# Substitutions in a minibinder against a Subtercola DhaL domain-containing protein

The target was a DhaL domain-containing protein from Subtercola.

Target sequence: MVVDACTSWQSSLSQDAATFPATQAQAAQSAAGAASSDSVWQPLASDMAELVALAGDTSSEGMAKGQELFTDLSTRCGEIGVTVSAG

Starting minibinder: FNIRVSEKQAKEVAKKTIKFIEELVAFLIKEGYEDYLVVKLKSLAAELAEDASPENVEKVLDKIENVVEDDKKLRKMFEKFIKELEKLVN

Co-folded model of the target and the binder:
Amino acid sequence: MVVDACTSWQSSLSQDAATFPATQAQAAQSAAGAASSDSVWQPLASDMAELVALAGDTSSEGMAKGQELFTDLSTRCGEIGVTVSAG
Amino acid sequence: FNIRVSEKQAKEVAKKTIKFIEELVAFLIKEGYEDYLVVKLKSLAAELAEDASPENVEKVLDKIENVVEDDKKLRKMFEKFIKELEKLVN
Repeated sequence: MVVDACTSWQSSLSQDAATFPATQAQAAQSAAGAASSDSVWQPLASDMAELVALAGDTSSEGMAKGQELFTDLSTRCGEIGVTVSAG
Repeated sequence: FNIRVSEKQAKEVAKKTIKFIEELVAFLIKEGYEDYLVVKLKSLAAELAEDASPENVEKVLDKIENVVEDDKKLRKMFEKFIKELEKLVN
């Protein structure tokens, strides 16, 4: 489930504008499922959920938080072998 | 900026704005800007693809301005695009 969450999140970044929000929401749900089975994944699940919530936020605070969360997500997925990069 | 989008113009302006966002994203990736900046701009394009109303187009233009405001080069690209839109709508 966590590898699926990371893989889905990465695939959303290459999807078009109409598709990627749903893919990110699904990835966040997969991560939440992994966290309910093993709490070590709770930080990753939180990263994904918070990033989904921040998608429309362009305030200075929202941008800074989103950058922090994305970096943390990328680090955690990279630790399990999934490269997450916007390009 | 001083853009007022009519119902008649909204879909054309939305299409042009999505295209500008795509060009901006390509530039950000080429120049090695932060990944989250790319992600945010793609999210704004998604907002326009879902809702091309005049109100949402104007709202998204304000959001793009917020995203690019602190970078001189990105701000110049946005200002050039806004000048082009002003010719179209005014």

All structures were modelled and all effects inferred by comparing predicted interfaces, so nothing was measured.

## K30R+A46G

Binder K30 had no stable contact with the target, whereas A46, in the second helix, lay against target A17, F20 and P21. Predicted binding after K30R+A46G was on par with that of the baseline, the starting design, which was kept. R30 made no lasting contact and G46 only grazed A17. Binder E34, S43 and E50 gained contacts while K42, L44 and K63 lost some, perhaps an even exchange.

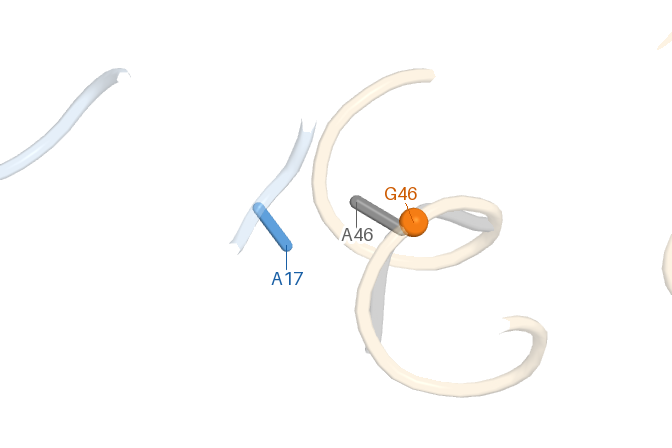
A46G near target A17, with the old binder laid onto the new pose (old side chain gray, new orange, target blue). In every panel, a dashed line is a polar contact in that particular model; the discussion ignores those that don't recur across predictions.

## S43F+A45M

Binder S43 brushed target F20 and A55, and A45 brushed A17. With S43F+A45M, the binder was expected to grip about as tightly as the baseline, which remained. F43 settled against target F20, A55 and G56, but M45 still only skimmed A17, and binder L44 lost target T58. The added hydrophobic bulk brought no apparent net benefit.

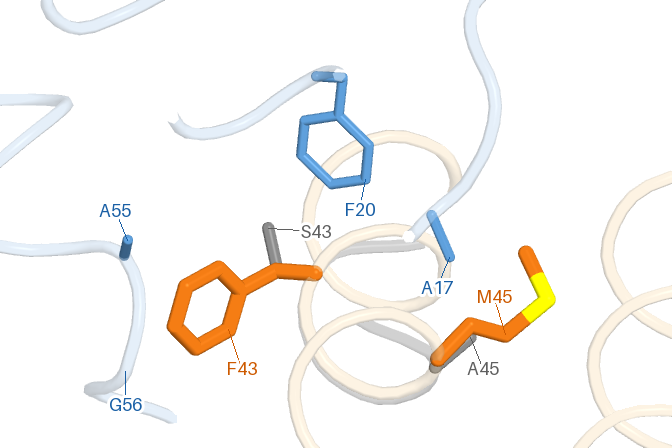
S43F+A45M with target A17, F20, A55 and G56.

## V38P+L44T

Binder V38 rested on target A86, and L44 on T58. In silico, affinity after V38P+L44T declined relative to the baseline. The mutant could not be placed reliably. Proline may have distorted the second helix, or threonine may have covered T58 poorly.

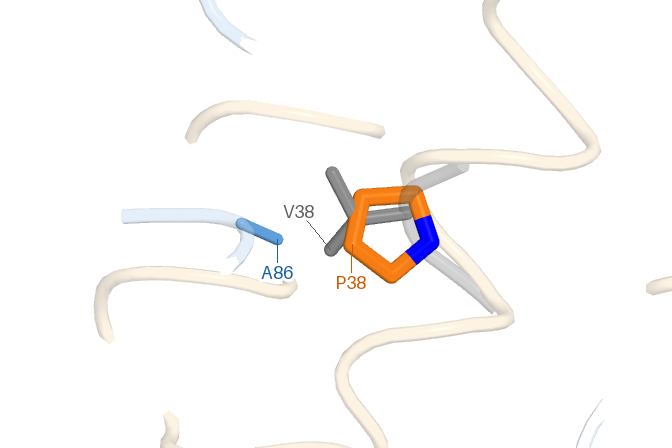
V38P beside target A86.

## L41F+E47M

Neither L41 nor E47, both in the binder's second helix, touched the target consistently. The L41F+E47M mutant was predicted to bind more strongly than the baseline and replaced it. F41 stayed off the target, and M47 just reached target G56. Removing a charge near the interface or altering the binder's own packing may have helped, but the substitutions were not tested separately.

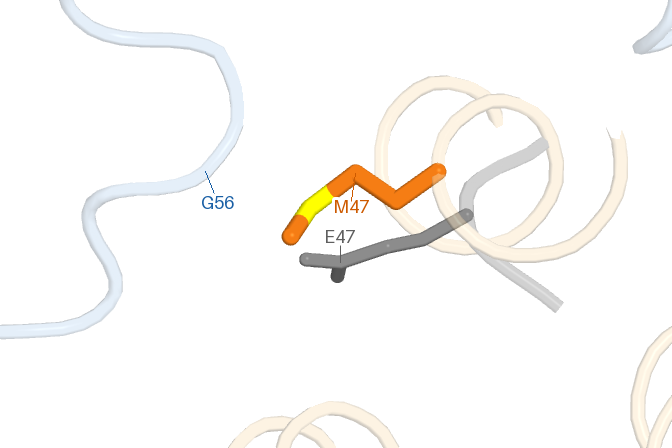
E47M near target G56.

## I29V+Y36M

Binder I29, in the first helix, grazed target A86 and G87, while Y36, in the second, lay against L51, M63, G66, Q67 and F70. Predicted binding after I29V+Y36M was far worse than that of the baseline. No dependable pose emerged. Loss of the broad tyrosine ring was the likelier cause, although I29V may have contributed.

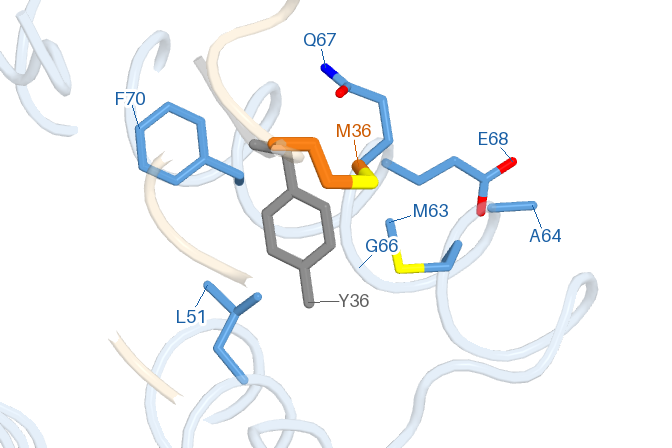
Y36M laid onto the earlier design's pose, with target L51, M63, G66, Q67 and F70 among the residues drawn.

## Y36A

This substitution reduced binder Y36, with its five target neighbours, to a methyl side chain. Once Y36A was made, the binder was expected to grip more loosely than the baseline. A36 retained only target Q67, and a new contact between binder K42 and target L13 did not compensate. The ring probably mattered because it covered a largely nonpolar patch that alanine could not span.

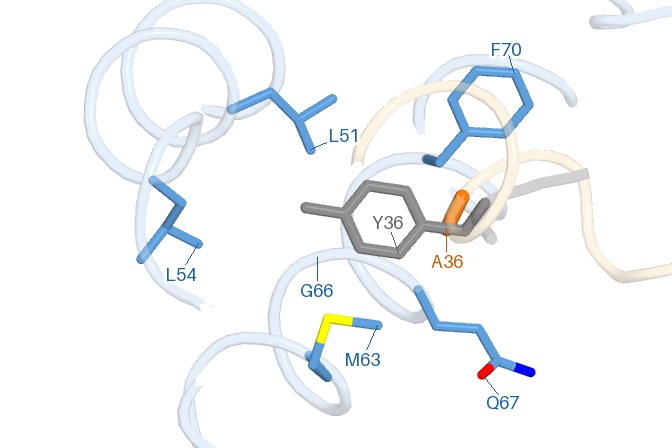
Y36A with target L51, L54, M63, G66, Q67 and F70.

## Y36F+V38R

Binder Y36 occupied the patch around target M63 and F70, and V38 touched A86. In silico, the affinity of Y36F+V38R fell far below the baseline's. Its placement was uncertain. Phenylalanine kept the ring, so the missing hydroxyl may have mattered, but a long, charged arginine beside the small target A86 was also a plausible cause.

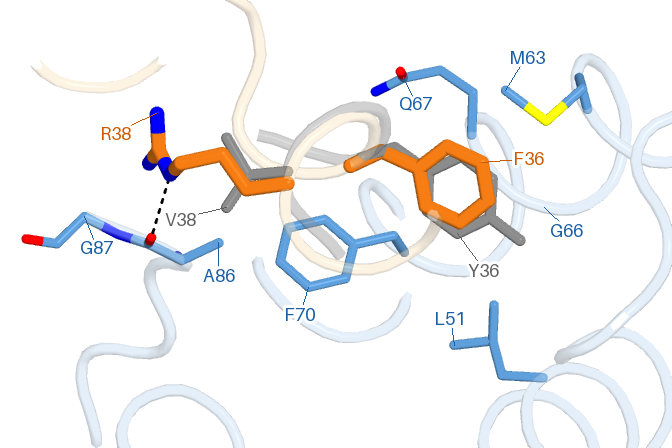
Y36F+V38R with target residues including M63, F70, A86 and G87.

## Y36M+K40S

One helical turn from binder Y36 and its patch, K40 hydrogen-bonded to the backbone of target L54, A55 and D57 and touched T58 and M63. The Y36M+K40S mutant was predicted to bind less strongly than the baseline. Its binding mode was unresolved. Serine was presumably too short to reach the backbone where a helix ended, although the tyrosine was lost as well.

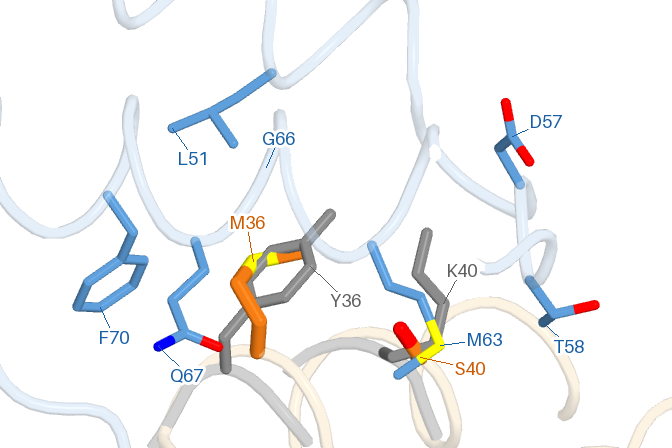
Y36M+K40S with target residues including D57, T58, M63 and F70.

## Y36H+S43L

Binder Y36 lay against target L51, M63, G66, Q67 and F70, and S43 now rested on A55. Predicted binding after Y36H+S43L was much worse than that of the baseline. The model found no convincing arrangement. Since position 43 had tolerated phenylalanine, the smaller, more polar histidine ring seemed the likelier liability.

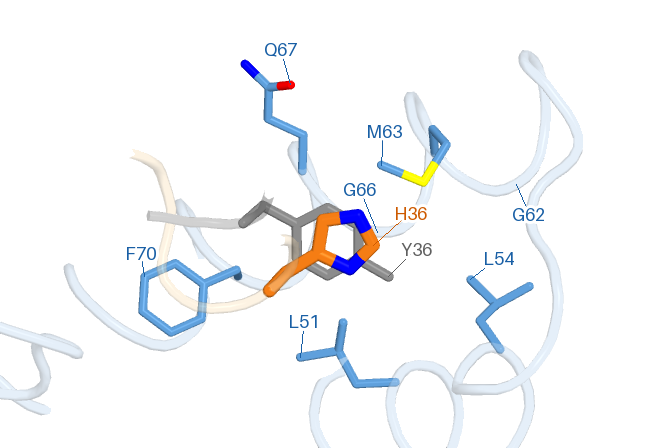
Y36H with target residues including L51, M63, Q67 and F70.

## L28V+A46G

Binder L28, in the first helix, had no regular target partner, and A46 touched target A17 and P21. With L28V+A46G, the binder was expected to grip more tightly than the baseline, and both substitutions were carried forward. V28 remained off the target, and G46 only skimmed A17 and P21. Binder K42 gained target L13 and a hydrogen bond to the Q15 backbone, and M47 settled on G56, while Y36 lost F70 and K40 lost T58. The helix may have seated differently, but A46G had been neutral alongside K30R and could not be credited alone.

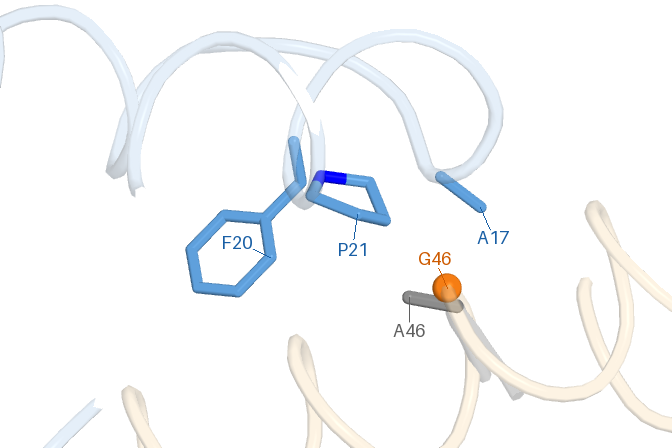
A46G with target A17, F20 and P21.

## E69K

Binder E69, in the third helix, formed no persistent target contact. In silico, the affinity of E69K was on par with that of the baseline, which was retained. K69 likewise found no partner, suggesting that charge at this position mattered little.

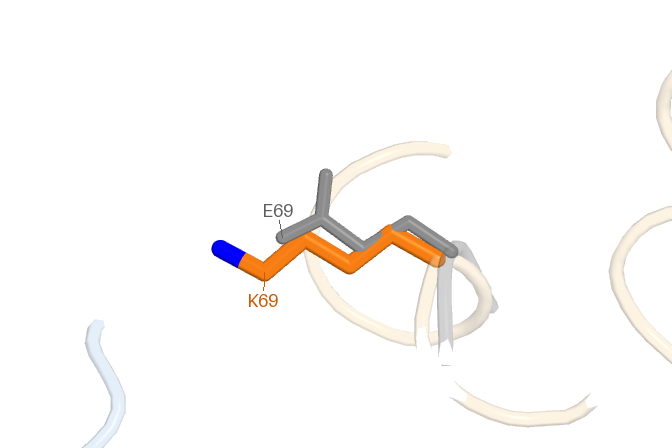
E69K, with no target residue close enough to be drawn.

## F1S

F1, in the binder's N-terminal loop, lay outside the interface. The F1S mutant was predicted to bind far more strongly and became the baseline. S1 also lay outside the interface, so the contacts did not explain the gain.

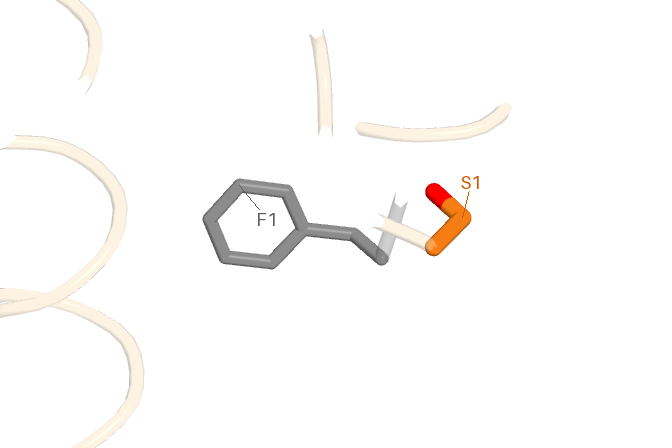
F1S, with no target residue near enough to be shown.

## Y36M+K42I

Binder Y36 now touched target L51, M63, G66 and Q67, while K42 lay along L13 and F20 and hydrogen-bonded to the Q15 backbone. Predicted binding after Y36M+K42I was far worse than that of the baseline. The mutant could not be positioned with confidence. Removing both the ring and the lysine's amine may have weakened two anchors at once.

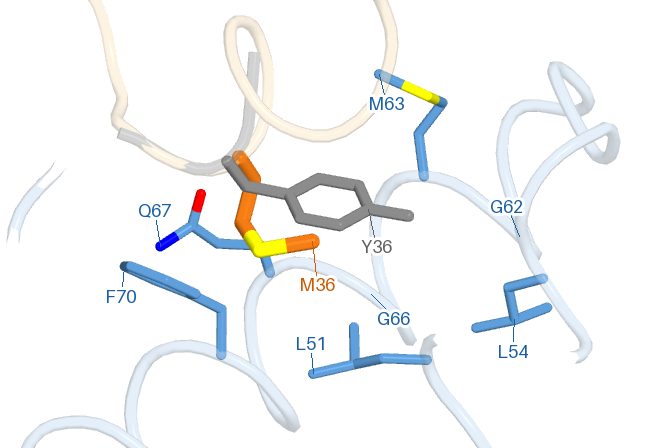
Y36M laid onto the earlier design's pose, with target residues including L51, M63, G66 and Q67.

## I29L+K40R

Binder I29 brushed target A86 and G87, and K40 touched M63 and hydrogen-bonded to the backbone of L54, A55 and D57. Once I29L+K40R was made, the binder was expected to grip far more loosely than the baseline. Yet L29 rested on A86, and R40 kept the lysine's contacts and added packing against A55. Only the hydrogen bond from binder N66 to target T58 disappeared. The bulkier arginine may have shifted the fit, but the contacts hardly accounted for so large a drop.

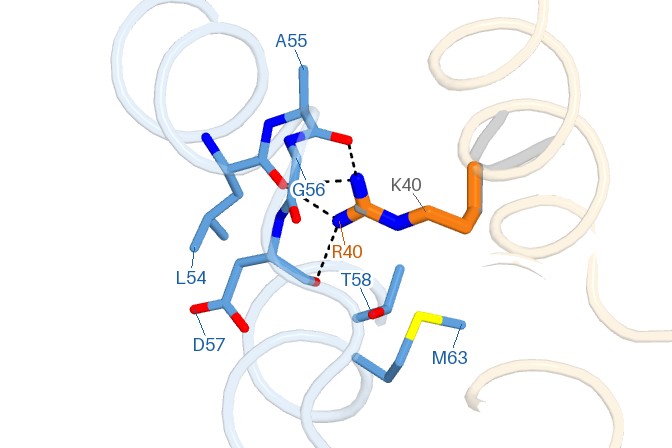
K40R with target L54, A55, G56, D57, T58 and M63.

## K42N+L44Q

Binder K42 engaged target L13, Q15 and F20, and L44 rested on T58. In silico, affinity after K42N+L44Q declined sharply relative to the baseline. No trustworthy pose was obtained. Asparagine probably lacked the lysine's reach, and glutamine may have been a poor replacement for leucine's nonpolar surface.

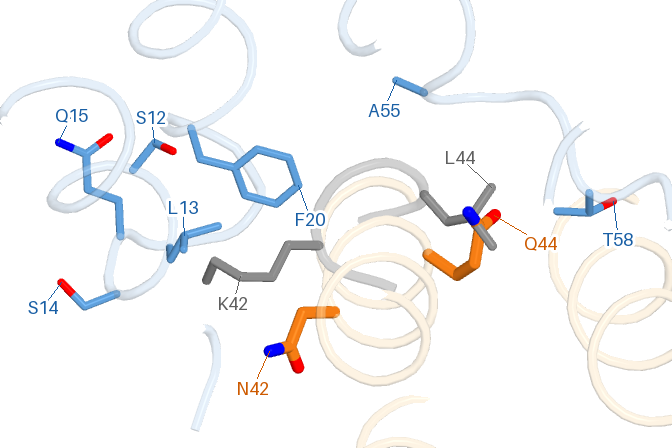
K42N+L44Q with target residues including L13, Q15, F20 and T58.

## K42V

Here only binder K42, which touched target L13 and F20 and the Q15 backbone, was replaced. The K42V mutant was predicted to bind far less strongly than the baseline. V42 kept F20 but lost L13 and the hydrogen bond, and binder I18 lost target A17. The site appeared to need both a long aliphatic stem and a terminal hydrogen-bond donor.

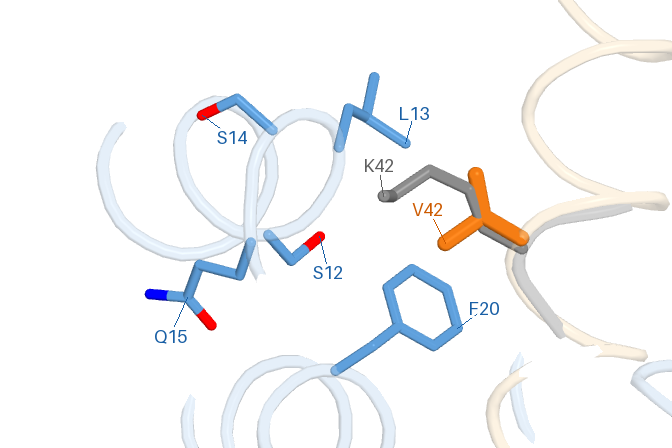
K42V with target S12, L13, S14, Q15 and F20.

## K42N+A49V

Binder K42 spanned target L13, Q15 and F20, while A49 lay against A17 and A18. Predicted binding after K42N+A49V was far worse than that of the baseline. V49 kept both partners, but N42 held only F20. Binder D35, K40 and S43 gained contacts, while I18, M47 and E50 lost theirs. As with valine, a short residue at 42 probably could not reach the target's loop, though A49V may have shared the cost.

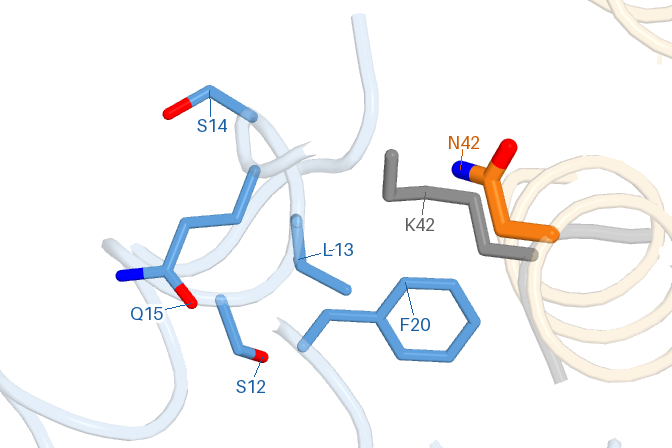
K42N beside target S12, L13, S14, Q15 and F20.

## The final design and the target's preferences

The best design carried F1S+L28V+L41F+A46G+E47M. Its modelled interface was confident, and its predicted binding was far better than that of the starting design.

Final sequence: SNIRVSEKQAKEVAKKTIKFIEELVAFVIKEGYEDYLVVKFKSLAGMLAEDASPENVEKVLDKIENVVEDDKKLRKMFEKFIKELEKLVN

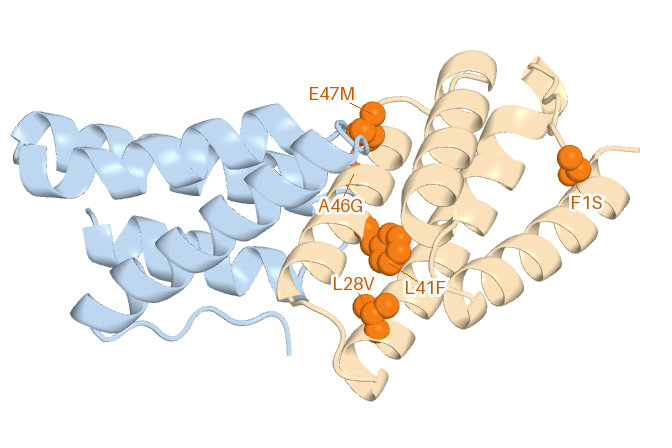
The final complex, with the target pale blue, the binder pale orange and side chains differing from the start as orange spheres.

The predictions favored an interface carried by the binder's second helix. Position 36 preferred tyrosine, covering target L51, M63, G66 and Q67. Position 42 preferred lysine, long enough to lie along target L13 and F20 and reach the Q15 backbone. Single substitutions supported both preferences. Lysine at 40, bonded to the backbone of target L54, A55 and D57, and nonpolar residues at 38 and 44, facing target A86 and T58, were also favored, although these were changed only in pairs.

Positions 43, 45 and 46 were more permissive. The predicted gains came from peripheral or noncontacting positions, and only F1S was isolated. The predictions argued against replacing Y36 or shortening K42 and, less directly, against proline within the second helix or even a conservative arginine at 40.